Q: The target is a DinB-like domain-containing protein from Planctomycetia, possibly a single domain of it: MSDSANLQMAIDQITAARRYTKTLLEDIDQNDWFRQPVAGINHVAWQIGHLAMAQYGLVLFRQRGRKLEDTELMSSAFRKKFSRGTTPNQDPDFYPMIEEIHDVFERVYRQSMEELATYPLEQLNDPVEDPYAAYPTKLGCLIFCAHHEMLHAGQVGMLRRLLGSDPIR

The starting design is a 75-residue minibinder: VDEDEIYRLFVEYVENGKNDSDKNEVKEAIDDSDDDDSDSLFRLLDSVSDSDDISAESVKKAIKIAQYILFNDDI

Structure prediction before any mutation:
């Protein structure tokens, strides 16, 4: 399979995962985004902020490094609020406003799709030493972005049910 | 001081010939930060400042290490 076909498959999987996440979110009340229906669970707001942080890390940063302009996509303060291992907090004042979390989530996705559309194919198979790559190449980081989003979409699906919504799957 | 400010100052330091004034600005930014990576950043700064090498390849390598320390988040 050509490098162009492998890239397109990764793009299609990232797109499909994001579409599923957005379907799950459509009927979650914004007033519930910070609720922990089970003590200690990573609530909806955390899940969405974390997906934005991870997509930046896998599709942008690991592909081309940090640009100074990237602070306009997602601030370092945002990244730190939603990194793996952070303790979730029900107080909305601990986090950015929901509108900002949603804006970053969408903004990072748009930038990711724009850069993937002009992706330099010669680097696709460059080796990486990264524990989050599905394979030890830059393509492996792109593929893991889709896998990682589906993992968290499953957690959002569980949150939906615990908050009283009907299951999608 | 956040990581993007530290990064900007570090890039300026290594790209502009590693002068003492720029080095001191990087040190002060690291000291003023709440960043858990302060020890790693000071070690990088010391390593870069102890070297005579100001080639484009050396600059690119230093910047790559700084990016890894500052922006390589756990997923």

Where do they meet?

A: The binder's first and fourth helices and its C-terminal tail face a site that mixes hydrophobic target residues (Met53, Leu58, Phe61, Leu68, Tyr132) with basic ones (Arg62, Arg66, Arg79, Lys80, Arg84). All structures and outcomes here are computed, not measured.

Q: Is Glu3→Leu with Arg8→Glu in the binder a gain or a loss?

A: A large predicted loss, with no reliable pose. In the template, the best design so far, Glu3 forms a salt bridge with target Lys80, which leucine cannot do. Arg8 only grazes target Leu68.

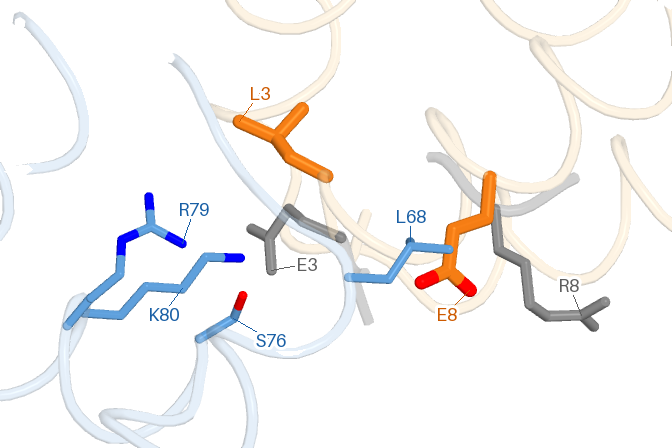
Glu3→Leu and Arg8→Glu overlaid on the template's pose near target Leu68, Ser76, Arg79 and Lys80, with old side chains gray, new ones orange and target residues blue. Each close-up shows one of several predicted models, with close polar atoms joined by dashes; the text goes by what most predictions agree on, which may be fewer bonds.

Q: How does Leu70→Ile with Ile75→Gln fare?

A: Far worse in the prediction, and its placement is uncertain. Leu70 hydrogen-bonds to target Arg79 through its backbone, while Ile75 nestles among target Ala54, Leu58, Tyr132 and His148. Polar glutamine may suit that pocket poorly.

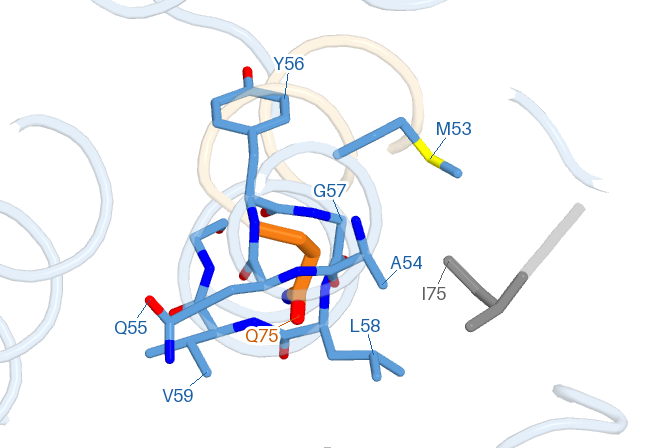
Ile75→Gln overlaid on the template's pose, with target Met53 through Leu60.

Q: What happens to affinity with Arg8→Trp and Phe71→Gln?

A: Predicted affinity falls steeply, leaving no trustworthy pose. Phe71 lies against target Phe61 and Arg66, so losing its ring may hurt, as may the added bulk at position 8.

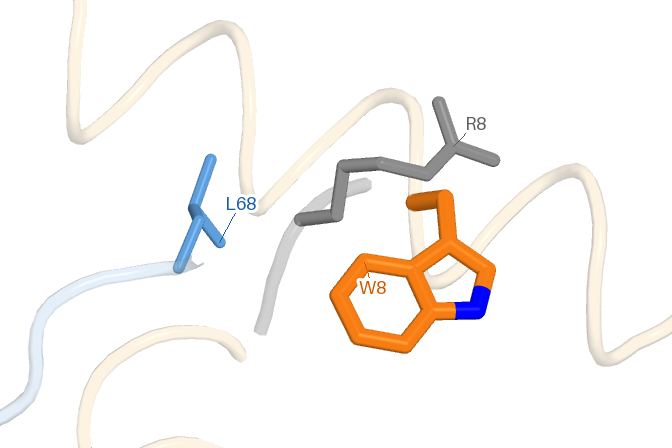
Arg8→Trp overlaid on the template's pose, beside target Leu68.

Q: Gain or loss for Asp50→Ser with Tyr68→Glu?

A: A predicted gain, and this variant becomes the template. Neither original residue touches the target consistently, nor does Ser50. Glu68 brushes target Phe61, and binder Tyr7 gains a hydrogen bond to the backbone of target Arg66. These small changes don't clearly explain the gain.

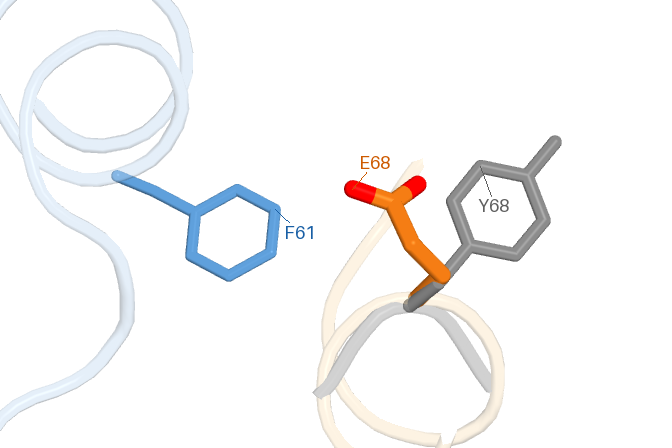
Tyr68→Glu beside target Phe61.

Q: How does Phe71→Met with Ile75→Met compare?

A: It is predicted to fare far worse. Met71 keeps the ring's partners and adds target Arg79, but Met75 loses touch with target Arg62 and His148, and the tail sheds hydrogen bonds to target Arg62 and Tyr132. Flexible methionines may hold the tail less firmly.

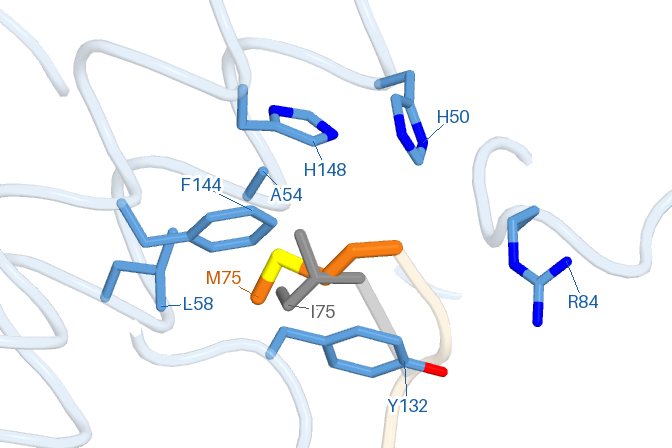
Ile75→Met among target His50, Ala54, Leu58, Tyr132 and His148.

Q: What do Glu3→Asp and Phe71→Asp do to affinity?

A: Computed affinity drops sharply. Asp3 keeps the salt bridge to target Lys80 and adds Arg79, while Asp71 pairs with target Arg66 and Arg79. However, binder Asp73 loses its own bridge to Arg79, and position 71 no longer offers target Phe61 a ring.

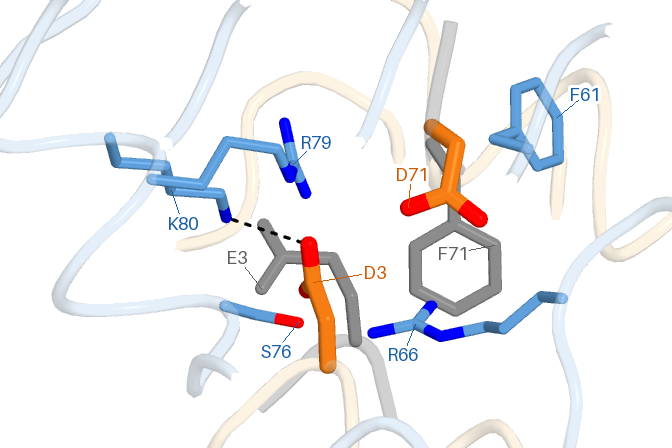
Phe71→Asp and Glu3→Asp with target Phe61, Arg66, Arg79 and Lys80.

Q: Is Glu3→Asp with Phe71→Tyr a gain or a loss?

A: A gain, by prediction, and both substitutions carry forward. Asp3 again bridges target Arg79 and Lys80, and Tyr71 keeps Phe61 and Arg66 while reaching Arg79. Only position 71 differs from the previous variant, so tyrosine outperforms aspartate there, probably because a ring covers these partners better.

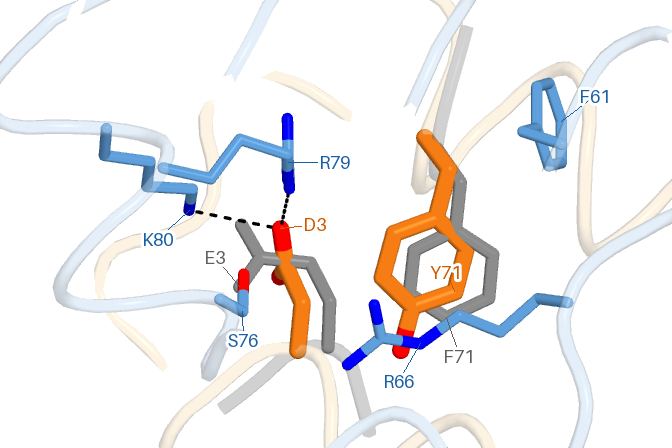
Phe71→Tyr and Glu3→Asp with target Phe61, Arg66, Arg79 and Lys80.

Q: How does Tyr7→Asn with Tyr71→His fare?

A: Far worse, the model suggests, with no dependable pose. Tyr7 rests on target Arg66 and Leu68 and hydrogen-bonds to the Arg66 backbone, while Tyr71 covers target Phe61. Both replacements are smaller and more polar, and either could be responsible.

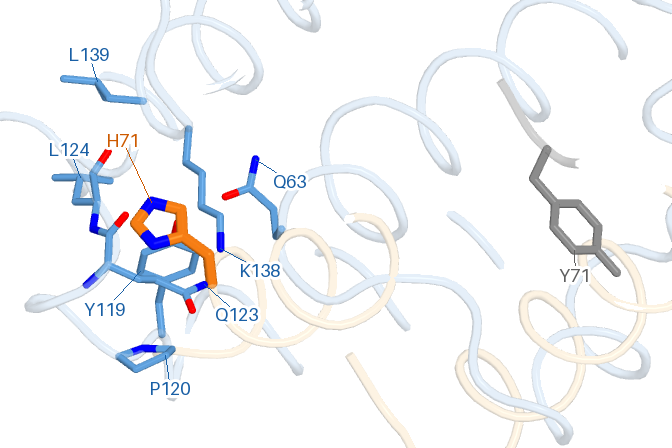
Tyr71→His overlaid on the template's pose, with target Gln63, Tyr119, Gln123 and Leu124.

Q: What happens to affinity with Val11→Ile and Asp74→Glu?

A: Predicted affinity holds about steady, so the template stays. Ile11 touches target Leu68 as valine does. Glu74 keeps the salt bridge to target Arg84 and trades a hydrogen bond to Tyr132 for closer contact with that arginine.

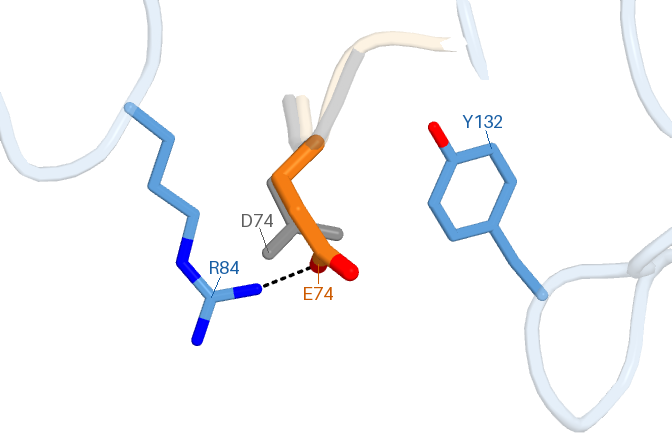
Asp74→Glu with target Arg84 and Tyr132.

Q: Gain or loss for Val11→Met with Gln67→Arg?

A: A heavy predicted loss, and the pose is doubtful. Val11 contacts target Leu68, while Gln67 fits against target Phe61 and Gly65 and hydrogen-bonds to the Arg66 backbone. Arginine may be repelled there, though methionine could also crowd its site.

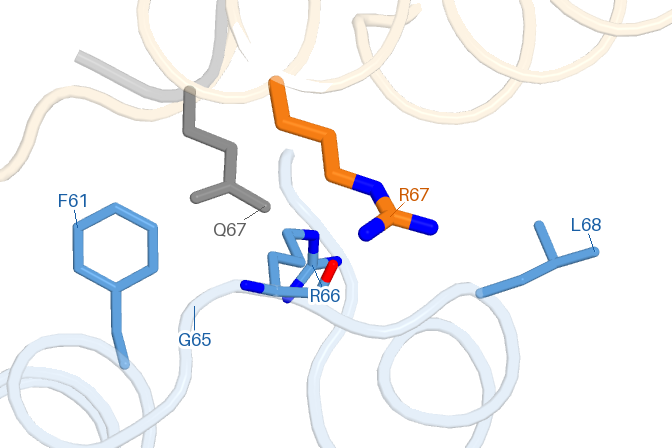
Gln67→Arg near target Phe61, Gly65, Arg66 and Leu68.

Q: How does Asp4→Glu with Glu68→Ala compare?

A: It is expected to fare far worse. Glu4 keeps aspartate's links to target Arg66, Thr71 and Ser76, but Ala68 forfeits the salt bridge that Glu68 makes to target Arg62 in this template. Binder Tyr7 and Val11 also lose contacts, hinting that the first helix sits less snugly.

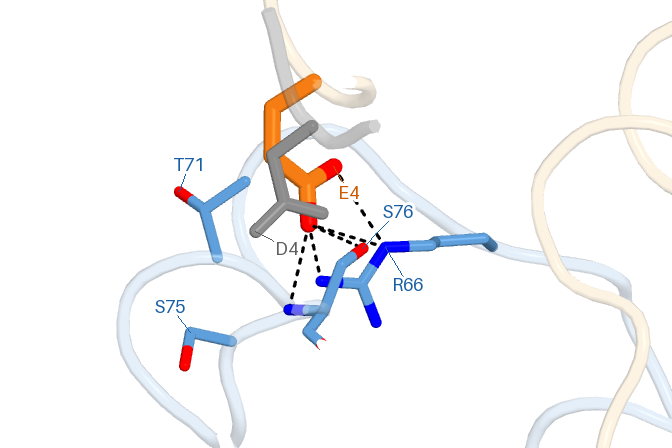
Asp4→Glu with target Arg66, Thr71 and Ser76.

Q: What do Glu68→Tyr and Ile75→Phe do to affinity?

A: Modelled affinity falls. Phe75 touches more of the target pocket than isoleucine, including Met53 and Gly57, but Tyr68 gives up the bridge to target Arg62. Either that loss outweighs the extra packing, or the ring fits poorly.

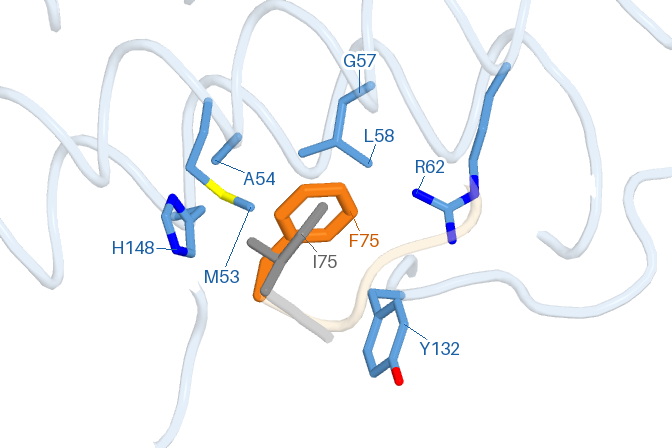
Ile75→Phe among target Met53, Ala54, Gly57, Leu58, Tyr132 and His148.

Q: Is Asp35→Ser with Asp73→Tyr a gain or a loss?

A: A predicted gain, and it becomes the template. Asp35 only skims target Lys80, and Ser35 has no lasting contact. Tyr73 gives up a salt bridge to target Arg79 but still lies against it and Met53, and spreads onto Tyr56, Gly57 and Phe61. Covering that hydrophobic patch plausibly helps, though the substitution is not tested alone. Binder Tyr71 also gains a hydrogen bond to target Arg66.

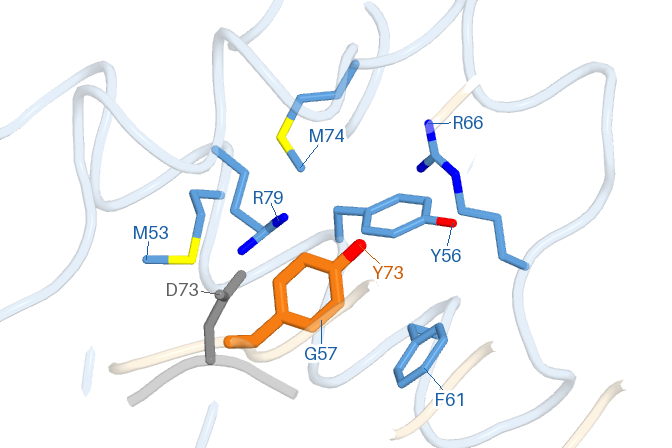
Asp73→Tyr with target Met53, Tyr56, Gly57, Phe61 and Arg79.

Q: How does Tyr7→Val with Arg8→Gln fare?

A: Far worse in the prediction. The original residues both lean on target Leu68, and Tyr7 also holds Arg66, whereas neither replacement keeps a stable contact. The pose shifts, and binder Asp3 and Asp4 lose bonds to target Ser76, suggesting that this pair helps seat the first helix.

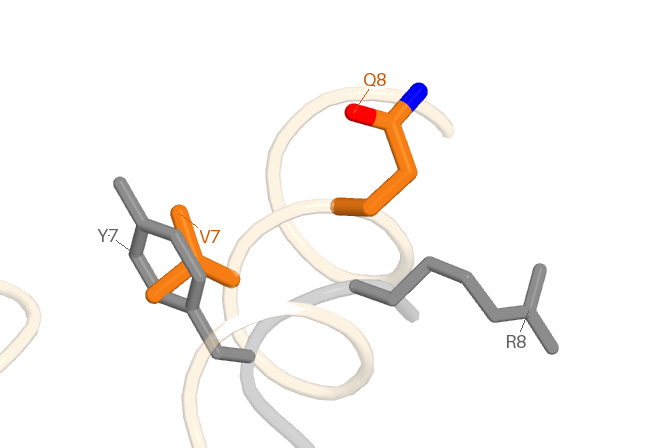
Tyr7→Val and Arg8→Gln, with the template overlaid on the variant's pose and no target residue near enough to draw.

Q: What happens to affinity with Glu68→Arg and Tyr71→Phe?

A: Predicted affinity falls a long way. Arg68 abandons target Arg62 for Glu129 and Asp130. Phe71 still meets target Phe61 and Arg66 but loses the hydrogen bond to Arg66. Phenylalanine serves in earlier templates, so the charge reversal is the likelier cause.

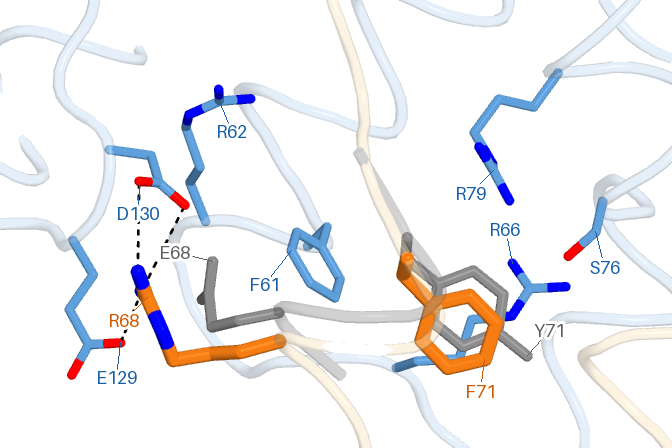
Tyr71→Phe and Glu68→Arg with target Phe61, Arg62, Arg66, Glu129 and Asp130.

Q: Which design is best overall?

A: The one carrying Glu3→Asp, Asp35→Ser, Asp50→Ser, Tyr68→Glu, Phe71→Tyr and Asp73→Tyr. It is predicted to bind far better than the start, with a confidently modelled interface: VDDDEIYRLFVEYVENGKNDSDKNEVKEAIDDSDSDDSDSLFRLLDSVSSSDDISAESVKKAIKIAQEILYNYDI

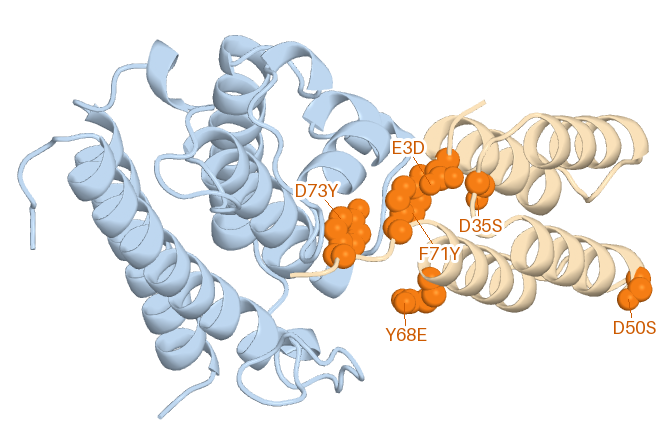
The final complex, with the target pale blue, the binder pale orange and side chains that differ from the start as orange spheres.

Q: What does this target want from a binder?

A: The predictions favor a hydrophobic tail supported by acidic residues, although paired substitutions leave most individual contributions inferred. Tyrosines at binder positions 71 and 73 cover the surface around target Phe61, and isoleucine at 75 fills the pocket by target Leu58. On the first helix, Tyr7, Arg8 and valine or isoleucine at 11 gather on target Leu68, while Gln67 on the fourth helix bonds to the target Arg66 backbone. Acids suit binder positions 3 (facing target Arg79 and Lys80), 4 (Arg66), 68 (Arg62) and 74 (Arg84).

The predictions argue against shrinking Tyr7, replacing Ile75, removing the acid at 68 or putting arginine at 67. They also discourage trading the ring at 71 for a charge, even where new salt bridges form.